The target is the host attachment protein from Sulfuricurvum.

Target sequence: MEYNGKYLIVADMGELKCYQVKWIEETDRYHLELQYDLDYIEGRQTPGETLSDGRGRFRHESGDDHGVEHESQQRLIHHIANDISVFLADIPEKSCYLAFPAKHHNELISALSKSAQNALAKNIAADLVKCPVEDLISHF

Starting nanobody, numbered sequentially rather than by an antibody scheme: QLQLVESGGGLVQAGGSLRLSCTASGSTYAMGWFRQGPGKEREFVAVISEDGDRAGYVDSVKGRFTISRDNAKNTLYLQMNSLKSEDTAVYYCAAMASDNSPRTYWGKGTRVTVSS

Predicted starting complex, target first:
């Protein structure tokens, strides 16, 4: 079974989901087992609620400048790439399938560690985060 | 070269708690914990973003384990609560260094044994 035991990461600027692909002999189907997910959407938490991550202190992001928003997106892409790189640190070569939106796809791939890049069997420029889980494999 | 040193492993009864630490010799980007149980391949446990504000966990530890970091001390933590015999493993720290050659570094591991 070609995909069995491999990993599938779908991410965009708002979230990341990582699955392990398992072949189910009893049903002759793949099952995607969620390993973890991360939420990258900047919080809209009020200052009086759970502001554990400094979201209520966005003074450096107070303007809607193109420069400030572009720098924030670059920083977020770097964080996403670093999270992926740590997860893939122990994954065999060519064992992961990755999808990320076309607008930032090249920047994300370039920011991955060398070992994480080597772990990718395929990477595609698509936003599949909202794709039904049962349809994910068909895109690769 | 970035050096990672884990500590805090030991023997604990099921239902108990342990806190693992990993001290890095320099600044890091994202960091994470992996584990290798007896006769098993090493598996992902948890990851934390560079600034510590986002974390992800494998499903089997969600609600029981908490990853955190103190960047002033270059130290990563894993608080493990409600430990089960299935959590018995050598736990490894992994990190991306923030140097000229972004790559992932590994510690030598710390052993956790959960007895029933």
């Amino acid at each position: 079974m070609e995909y069995n035991g491999k990993y599938l990461i779908v991410a965009d600027m708002g979230e990341l989901k990582c699955y392990q692909v398992k072949w189910i002999e009893e049903t002759d189907r793949y099952h995607l087992e969620l390993q973890y997910d991360l939420d990258y959407i900047e919080g809209r938490q009020t200052p009086g609620e759970t502001l554990s991550d400094g979201r209520g202190r966005f003074r450096h992001e107070s303007g809607d400048d193109h420069g400030v928003e572009h720098e924030s997106q670059q920083r977020l892409i770097h964080h996403i790439a670093n999270d992926i790189s740590v997860f893939l640190a122990d994954i065999p070569e060519k064992s992961c399938y990755l999808a990320f939106p076309a607008k930032h796809h090249n920047e994300l791939i370039s920011a991955l560690s060398k070992s994480a890049q080597n772990a990718l069997a395929k990477n595609i420029a698509a936003d599949l985060v909202k794709c039904p889980v049962e349809d994910l494999i068909s895109h690769f | 070269q970035l050096q990672l040193v884990e500590s805090g492993g030991g023997l604990v009864q099921a239902g108990g708690s342990l806190r693992l630490s990993c001290t890095a010799s320099g600044s890091t980007y994202a960091m994470g914990w992996f584990r290798q149980g007896p006769g098993k391949e090493r598996e992902f446990v948890a990851v934390i973003s560079e600034d510590g504000d986002r974390a992800g966990y494998v499903d089997s530890v969600k609600g029981r384990f908490t990853i955190s970091r103190d960047n002033a001390k270059n130290t990563l933590y894993l608080q493990m609560n409600s430990l089960k015999s299935e959590d018995t493993a050598v736990y490894y720290c992994a990190a991306m260094a923030s140097d000229n050659s972004p790559r992932t570094y590994w510690g030598k591991g710390t052993r956790v044994t959960v007895s029933s």

Every structure and every verdict on binding here came from computation, not from experiment.

## Round 1: A30W

The swap A30W, in the binder's CDR1 loop, was predicted to impair binding. It replaced a methyl group with a bulky indole ring. Neither the start nor the variant could be placed reliably on the target, so contacts offered no explanation. The start remained the incumbent, the best design so far.

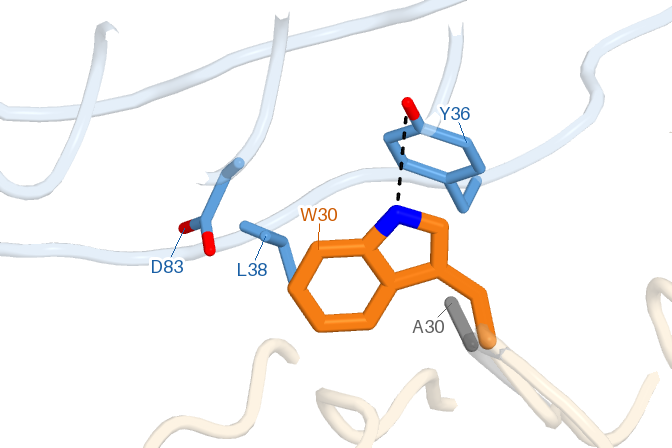
A30W with the old binder laid onto the new pose, showing the old side chain in gray, the new one in orange, and target Tyr36, Leu38 and Asp83 in blue. The close-ups each come from a single predicted structure, whose polar contacts are dashed; some don't hold up in repeat predictions, and the text doesn't count them.

## Round 2: S49E

S49E was also predicted to impair binding. A small hydroxyl side chain in CDR2 became a longer, negatively charged one, but with both binding modes uncertain, the cause stayed open.

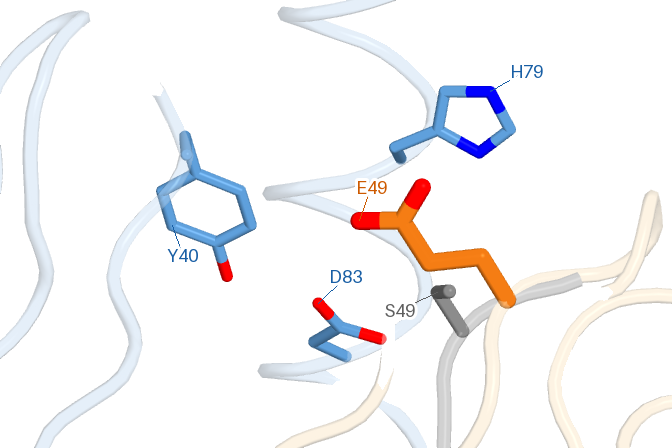
S49E with target Tyr40, His79 and Asp83.

## Round 3: R54K + M96S

For R54K + M96S, the prediction was impaired binding. The pair kept a positive charge in CDR2 and removed a hydrophobic side chain from CDR3. There was still no dependable pose, and neither swap could be blamed alone.

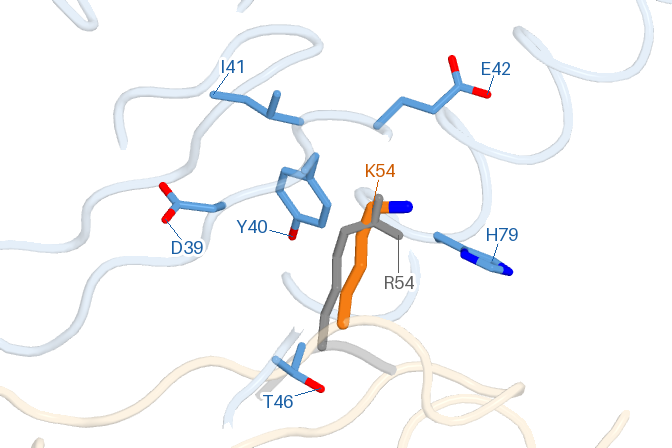
R54K with target residues including Asp39, Tyr40 and Glu42.

## Round 4: M96I

M96I was predicted to improve binding greatly, and it gave a new incumbent. The binder now took up a well-defined position, with its Ile96 resting against Asn82, Ser85 and Val86 of a target helix. Isoleucine is hydrophobic like methionine, but branched and less flexible, which probably gave a firmer fit beside the target's valine.

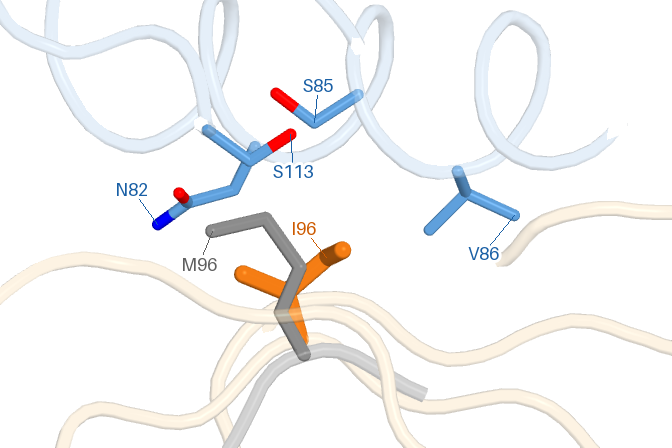
M96I with target Asn82, Ser85, Val86 and Ser113.

## Round 5: A94N + T104S

Together, A94N + T104S were predicted to improve binding, and both were carried forward. At the base of CDR3, Ala94 had made no consistent contact, whereas the longer, polar Asn94 just reached target Val86 and Ala89. Binder Thr104 had packed against target Ala89, while the smaller Ser104 only brushed Ala89, Ser113 and Ser115.

Elsewhere, binder Glu50 lost its hydrogen bond to target His79. These changes did not readily explain the gain, and the credit could not be divided between the swaps.

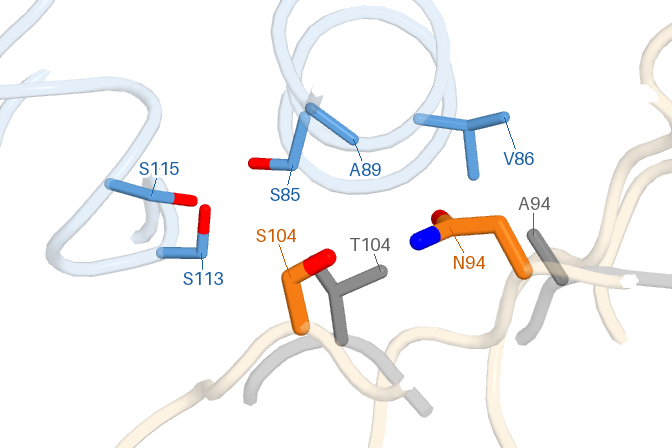
A94N + T104S with target Val86, Ala89, Ser113 and Ser115.

## Round 6: A55T + N94A

A55T + N94A was predicted to impair binding severely. In the incumbent, Ala55 grazed target Leu38 and Asn94 grazed target Val86 and Ala89; the variant had no reliable pose. Either the added branching at position 55 or the return to alanine at 94 could have been responsible.

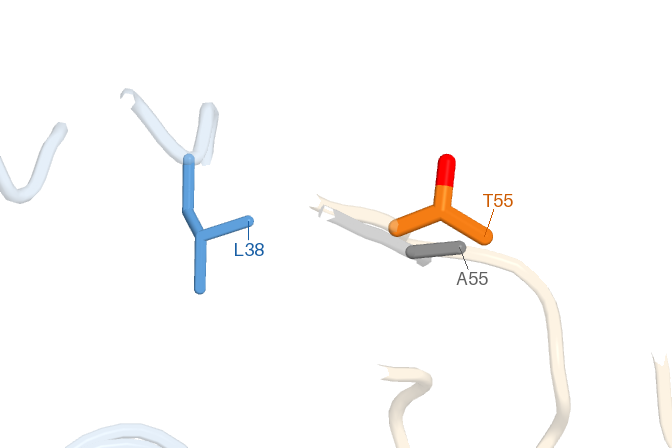
A55T with target Leu38.

## Round 7: R54V

The CDR2 swap R54V was predicted to improve binding and joined the incumbent. Val54 lay against target Leu38 and Tyr40, as Arg54 had. A compact hydrophobic side chain plausibly suited this aliphatic and aromatic patch better than a long, charged one.

The wider interface shifted too. Binder Ala30 gained packing against target Asp83, binder Val47 met target Leu38, and binder Glu50 recovered its hydrogen bond to target His79. A backbone hydrogen bond between binder Pro102 and target Lys114 was lost.

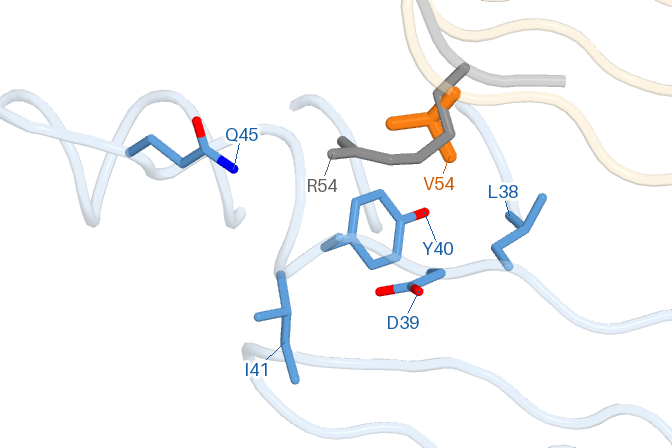
R54V with target residues including Leu38, Asp39 and Tyr40.

## Round 8: S49G

S49G left predicted binding essentially unchanged, so the incumbent kept its serine. Both Ser49 and Gly49 made only marginal contact with target Asp83, suggesting that the hydroxyl contributed little.

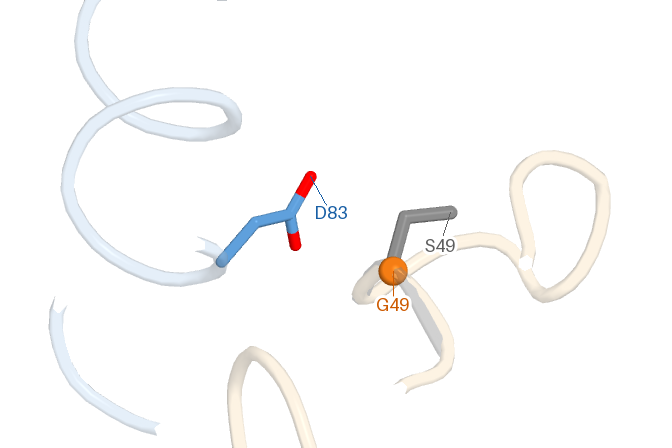
S49G with target Asp83.

## Round 9: G56Y + N94A

A large impairment of binding was predicted for G56Y + N94A. Binder Gly56 had skimmed the target strand at Asp37 and Leu38, where a tyrosine ring may not have fitted, and the variant could not be docked with confidence. As in round 6, the removal of Asn94 was another possible cause.

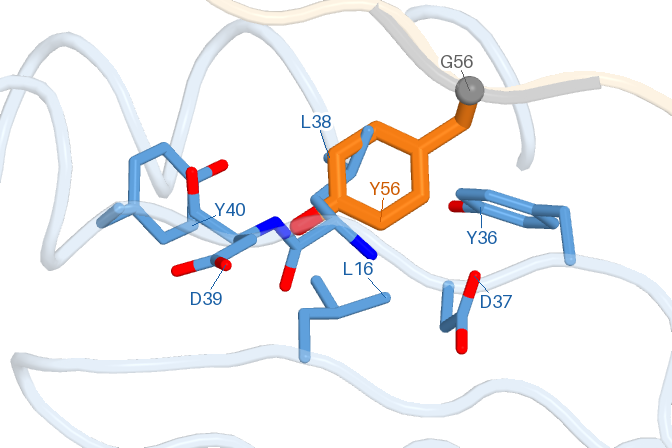
G56Y laid onto the earlier design's pose, with target Tyr36, Asp37 and Leu38.

## Round 10: V47I + S104F

V47I + S104F was predicted to impair binding sharply. Binder Val47 had nestled among target Tyr36, Leu38 and Val86, spanning strand and helix, while binder Ser104 lightly touched target Ala89 and Ser115. Both swaps added bulk, so crowding at either site might explain why the pose became uncertain.

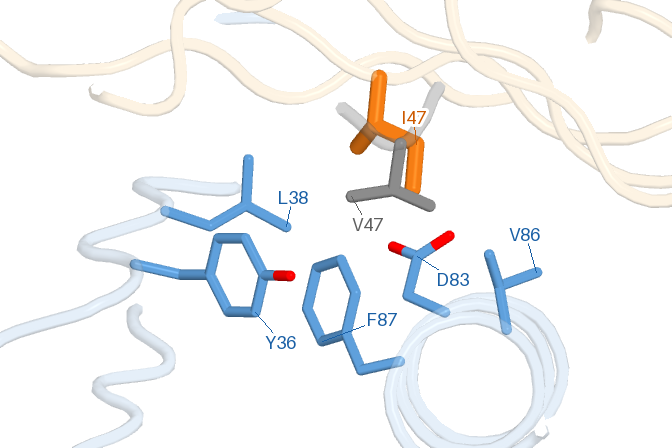
V47I with target Tyr36, Leu38, Val86 and Phe87.

## Round 11: S49Y + A55Y

Introducing two tyrosines, S49Y + A55Y, was predicted to impair binding heavily. Binder Ser49 had sat at the edge of target Asp83, and binder Ala55 beside target Asp37 and Leu38. No clear binding mode remained, perhaps because one or both rings lacked room.

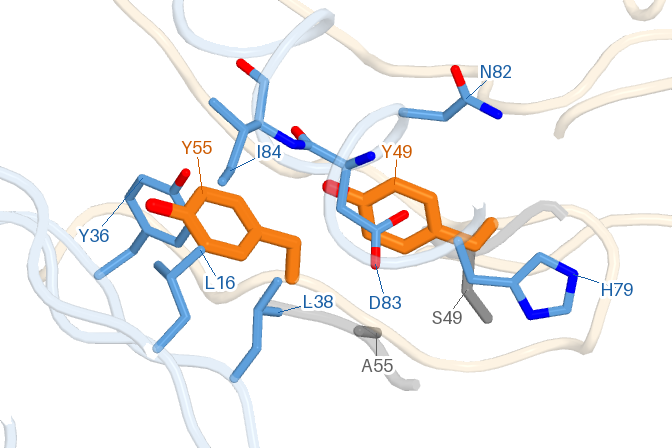
S49Y + A55Y laid onto the earlier design's pose, with target Leu38, His79 and Asp83.

## Round 12: M31H + N94Y

With M31H + N94Y, predicted binding was greatly impaired. Binder Met31 and Asn94 had both brushed target Val86, and Asn94 also reached Ala89. Rigid rings may have disturbed the fit around this helix, though the variant gave no trustworthy pose to confirm it.

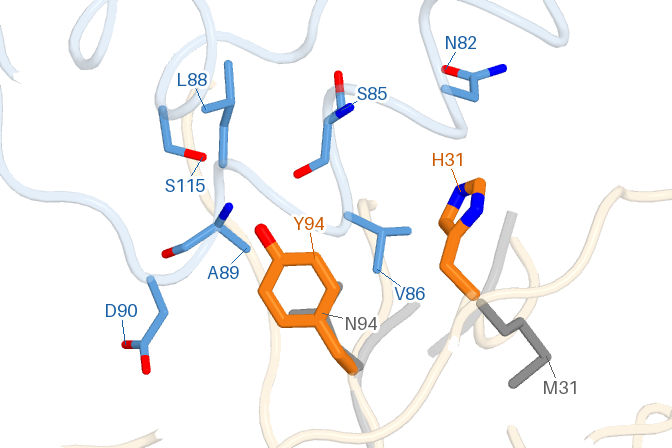
M31H + N94Y laid onto the earlier design's pose, with target Ser85, Val86 and Ala89.

## Round 13: A30Y

A30Y was predicted to impair binding strongly. The binder's small Ala30 had fitted against target Asn82 and Asp83, and with tyrosine the complex was poorly defined. Tryptophan had also fared worse in round 1, suggesting little room for a large side chain here.

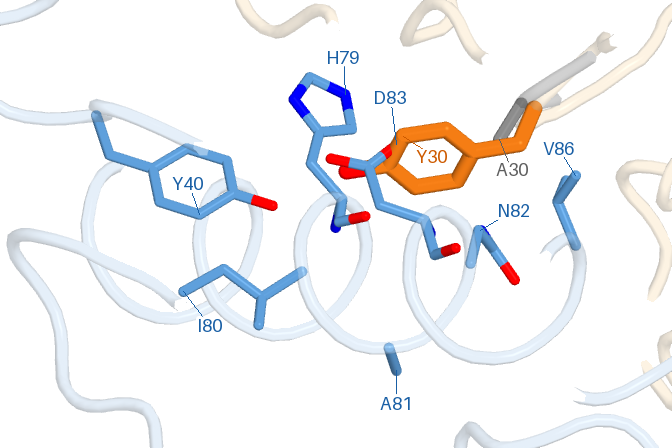
A30Y laid onto the earlier design's pose, with target His79, Asn82 and Asp83.

## Round 14: M31D

The prediction for M31D was a major impairment of binding. Binder Met31 had made only glancing contact with target Val86, yet aspartate left no dependable pose. This position usually points into a nanobody's core, so a buried charge may have unsettled CDR1.

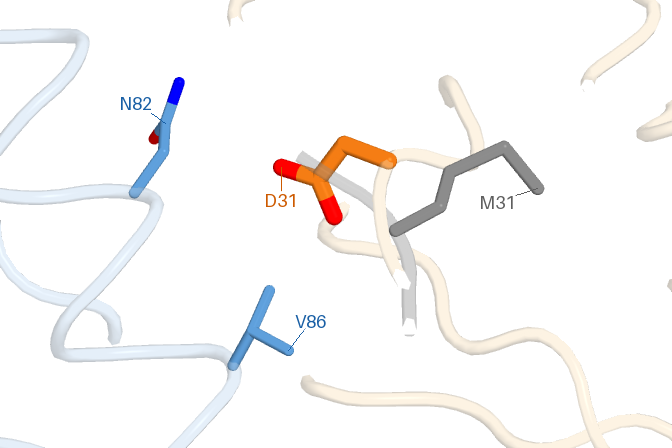
M31D with target Asn82 and Val86.

## Round 15: I48V

I48V made no appreciable difference to predicted binding and was not kept. Binder Ile48 and Val48 each scarcely reached target Asp83, so shortening this hydrophobic side chain apparently mattered little.

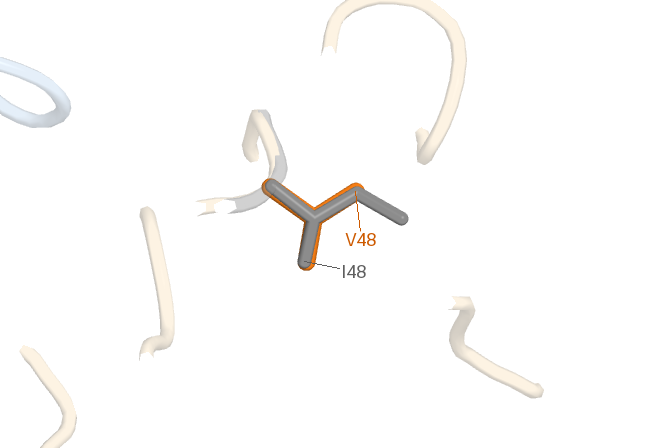
I48V, with no target residue close enough to be drawn.

## Round 16: N94W

N94W was predicted to impair binding drastically. Binder Asn94 had lightly touched target Val86 and Ala89, and tryptophan left the binder without a convincing placement. The indole was probably too large, a reading consistent with the tyrosine in round 12.

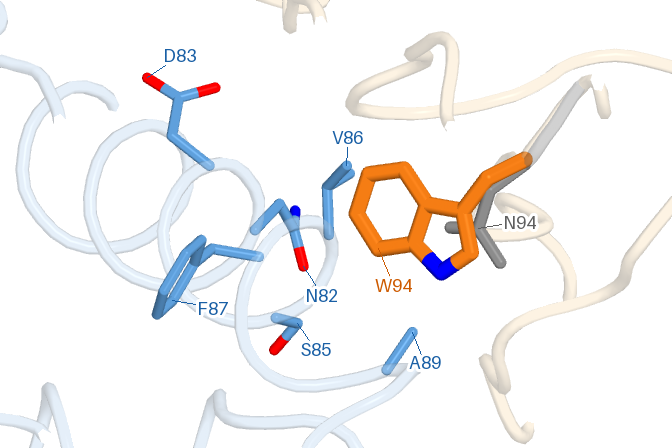
N94W laid onto the earlier design's pose, with target Ser85, Val86 and Ala89.

## Round 17: Y29Q + A30R

Y29Q + A30R brought a steep predicted impairment of binding. Binder Tyr29 had leaned on target Asn82, and binder Ala30 on both Asn82 and Asp83. Arginine might in principle have paired with that aspartate, but no reliable pose emerged. Bulk at position 30, loss of the ring at 29, or both could have been the cause.

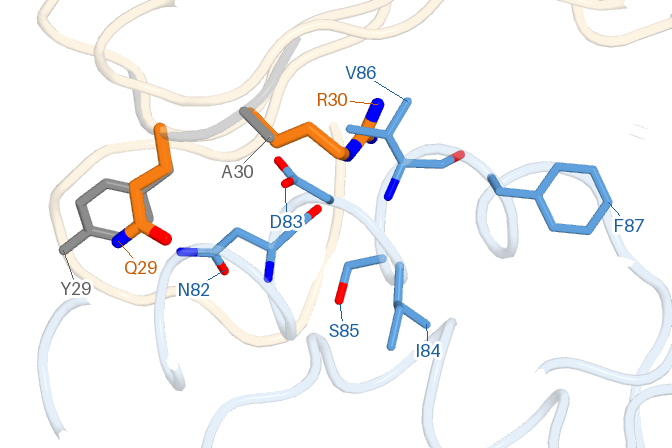
Y29Q + A30R laid onto the earlier design's pose, with target Asn82, Asp83 and Val86.

## Round 18: A55K + G56W

The pair A55K + G56W was predicted to impair binding severely. Binder Ala55 and Gly56 had both skimmed target Asp37 and Leu38, and the variant's position was unresolved. Crowding against the strand was plausible, although neither position was ever enlarged on its own.

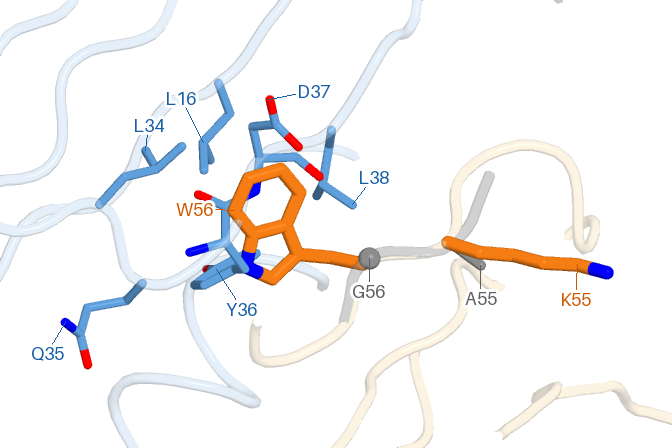
A55K + G56W laid onto the earlier design's pose, with target Tyr36, Asp37 and Leu38.

## The design and its interface

The best design was the incumbent from round 7, carrying R54V + A94N + M96I + T104S. Together these swaps were predicted to improve binding greatly over the start, and the interface was modelled with confidence.

Its sequence: QLQLVESGGGLVQAGGSLRLSCTASGSTYAMGWFRQGPGKEREFVAVISEDGDVAGYVDSVKGRFTISRDNAKNTLYLQMNSLKSEDTAVYYCNAIASDNSPRSYWGKGTRVTVSS

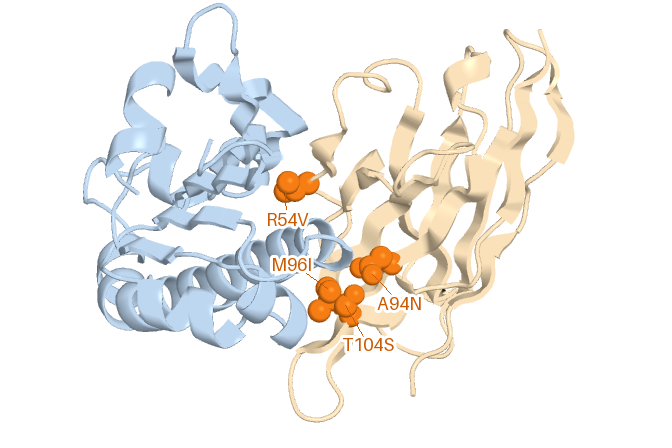
The whole final complex, with the target in pale blue, the binder in pale orange and the side chains that differ from the start as orange spheres.

The predictions favored a hydrophobic center covering the target's helix and neighboring strand. The clearest evidence was for compact, branched side chains: binder Ile96 on target Ser85 and Val86, and binder Val54 on target Leu38 and Tyr40. Binder Val47 bridged target Tyr36, Leu38 and Val86. Rings completed the modelled packing, though none was tested alone: binder Tyr29 on target Asn82, Phe34 on target Val86 and Asp90, Phe44 on target Tyr36 and Phe87, Pro102 on target Ser113, and Trp106 on target Ala89 and Asp90.

Around that center, the favored design matched the target's polar groups. Binder Arg42, Asp51 and Lys62 formed salt bridges with target Asp90, Arg75 and Asp37, respectively, and binder Glu50 hydrogen-bonded to target His79.

The predictions also favored a small alanine at binder position 30, methionine at 31, and Asn94 together with Ser104. They argued against large rings at 30 or 94 and a negative charge at 31. Less certainly, because those swaps came in pairs, they disfavored extra bulk at 47, 55, 56 and 104, and a ring at 49. A light contact with this target was a poor sign of room for a larger side chain.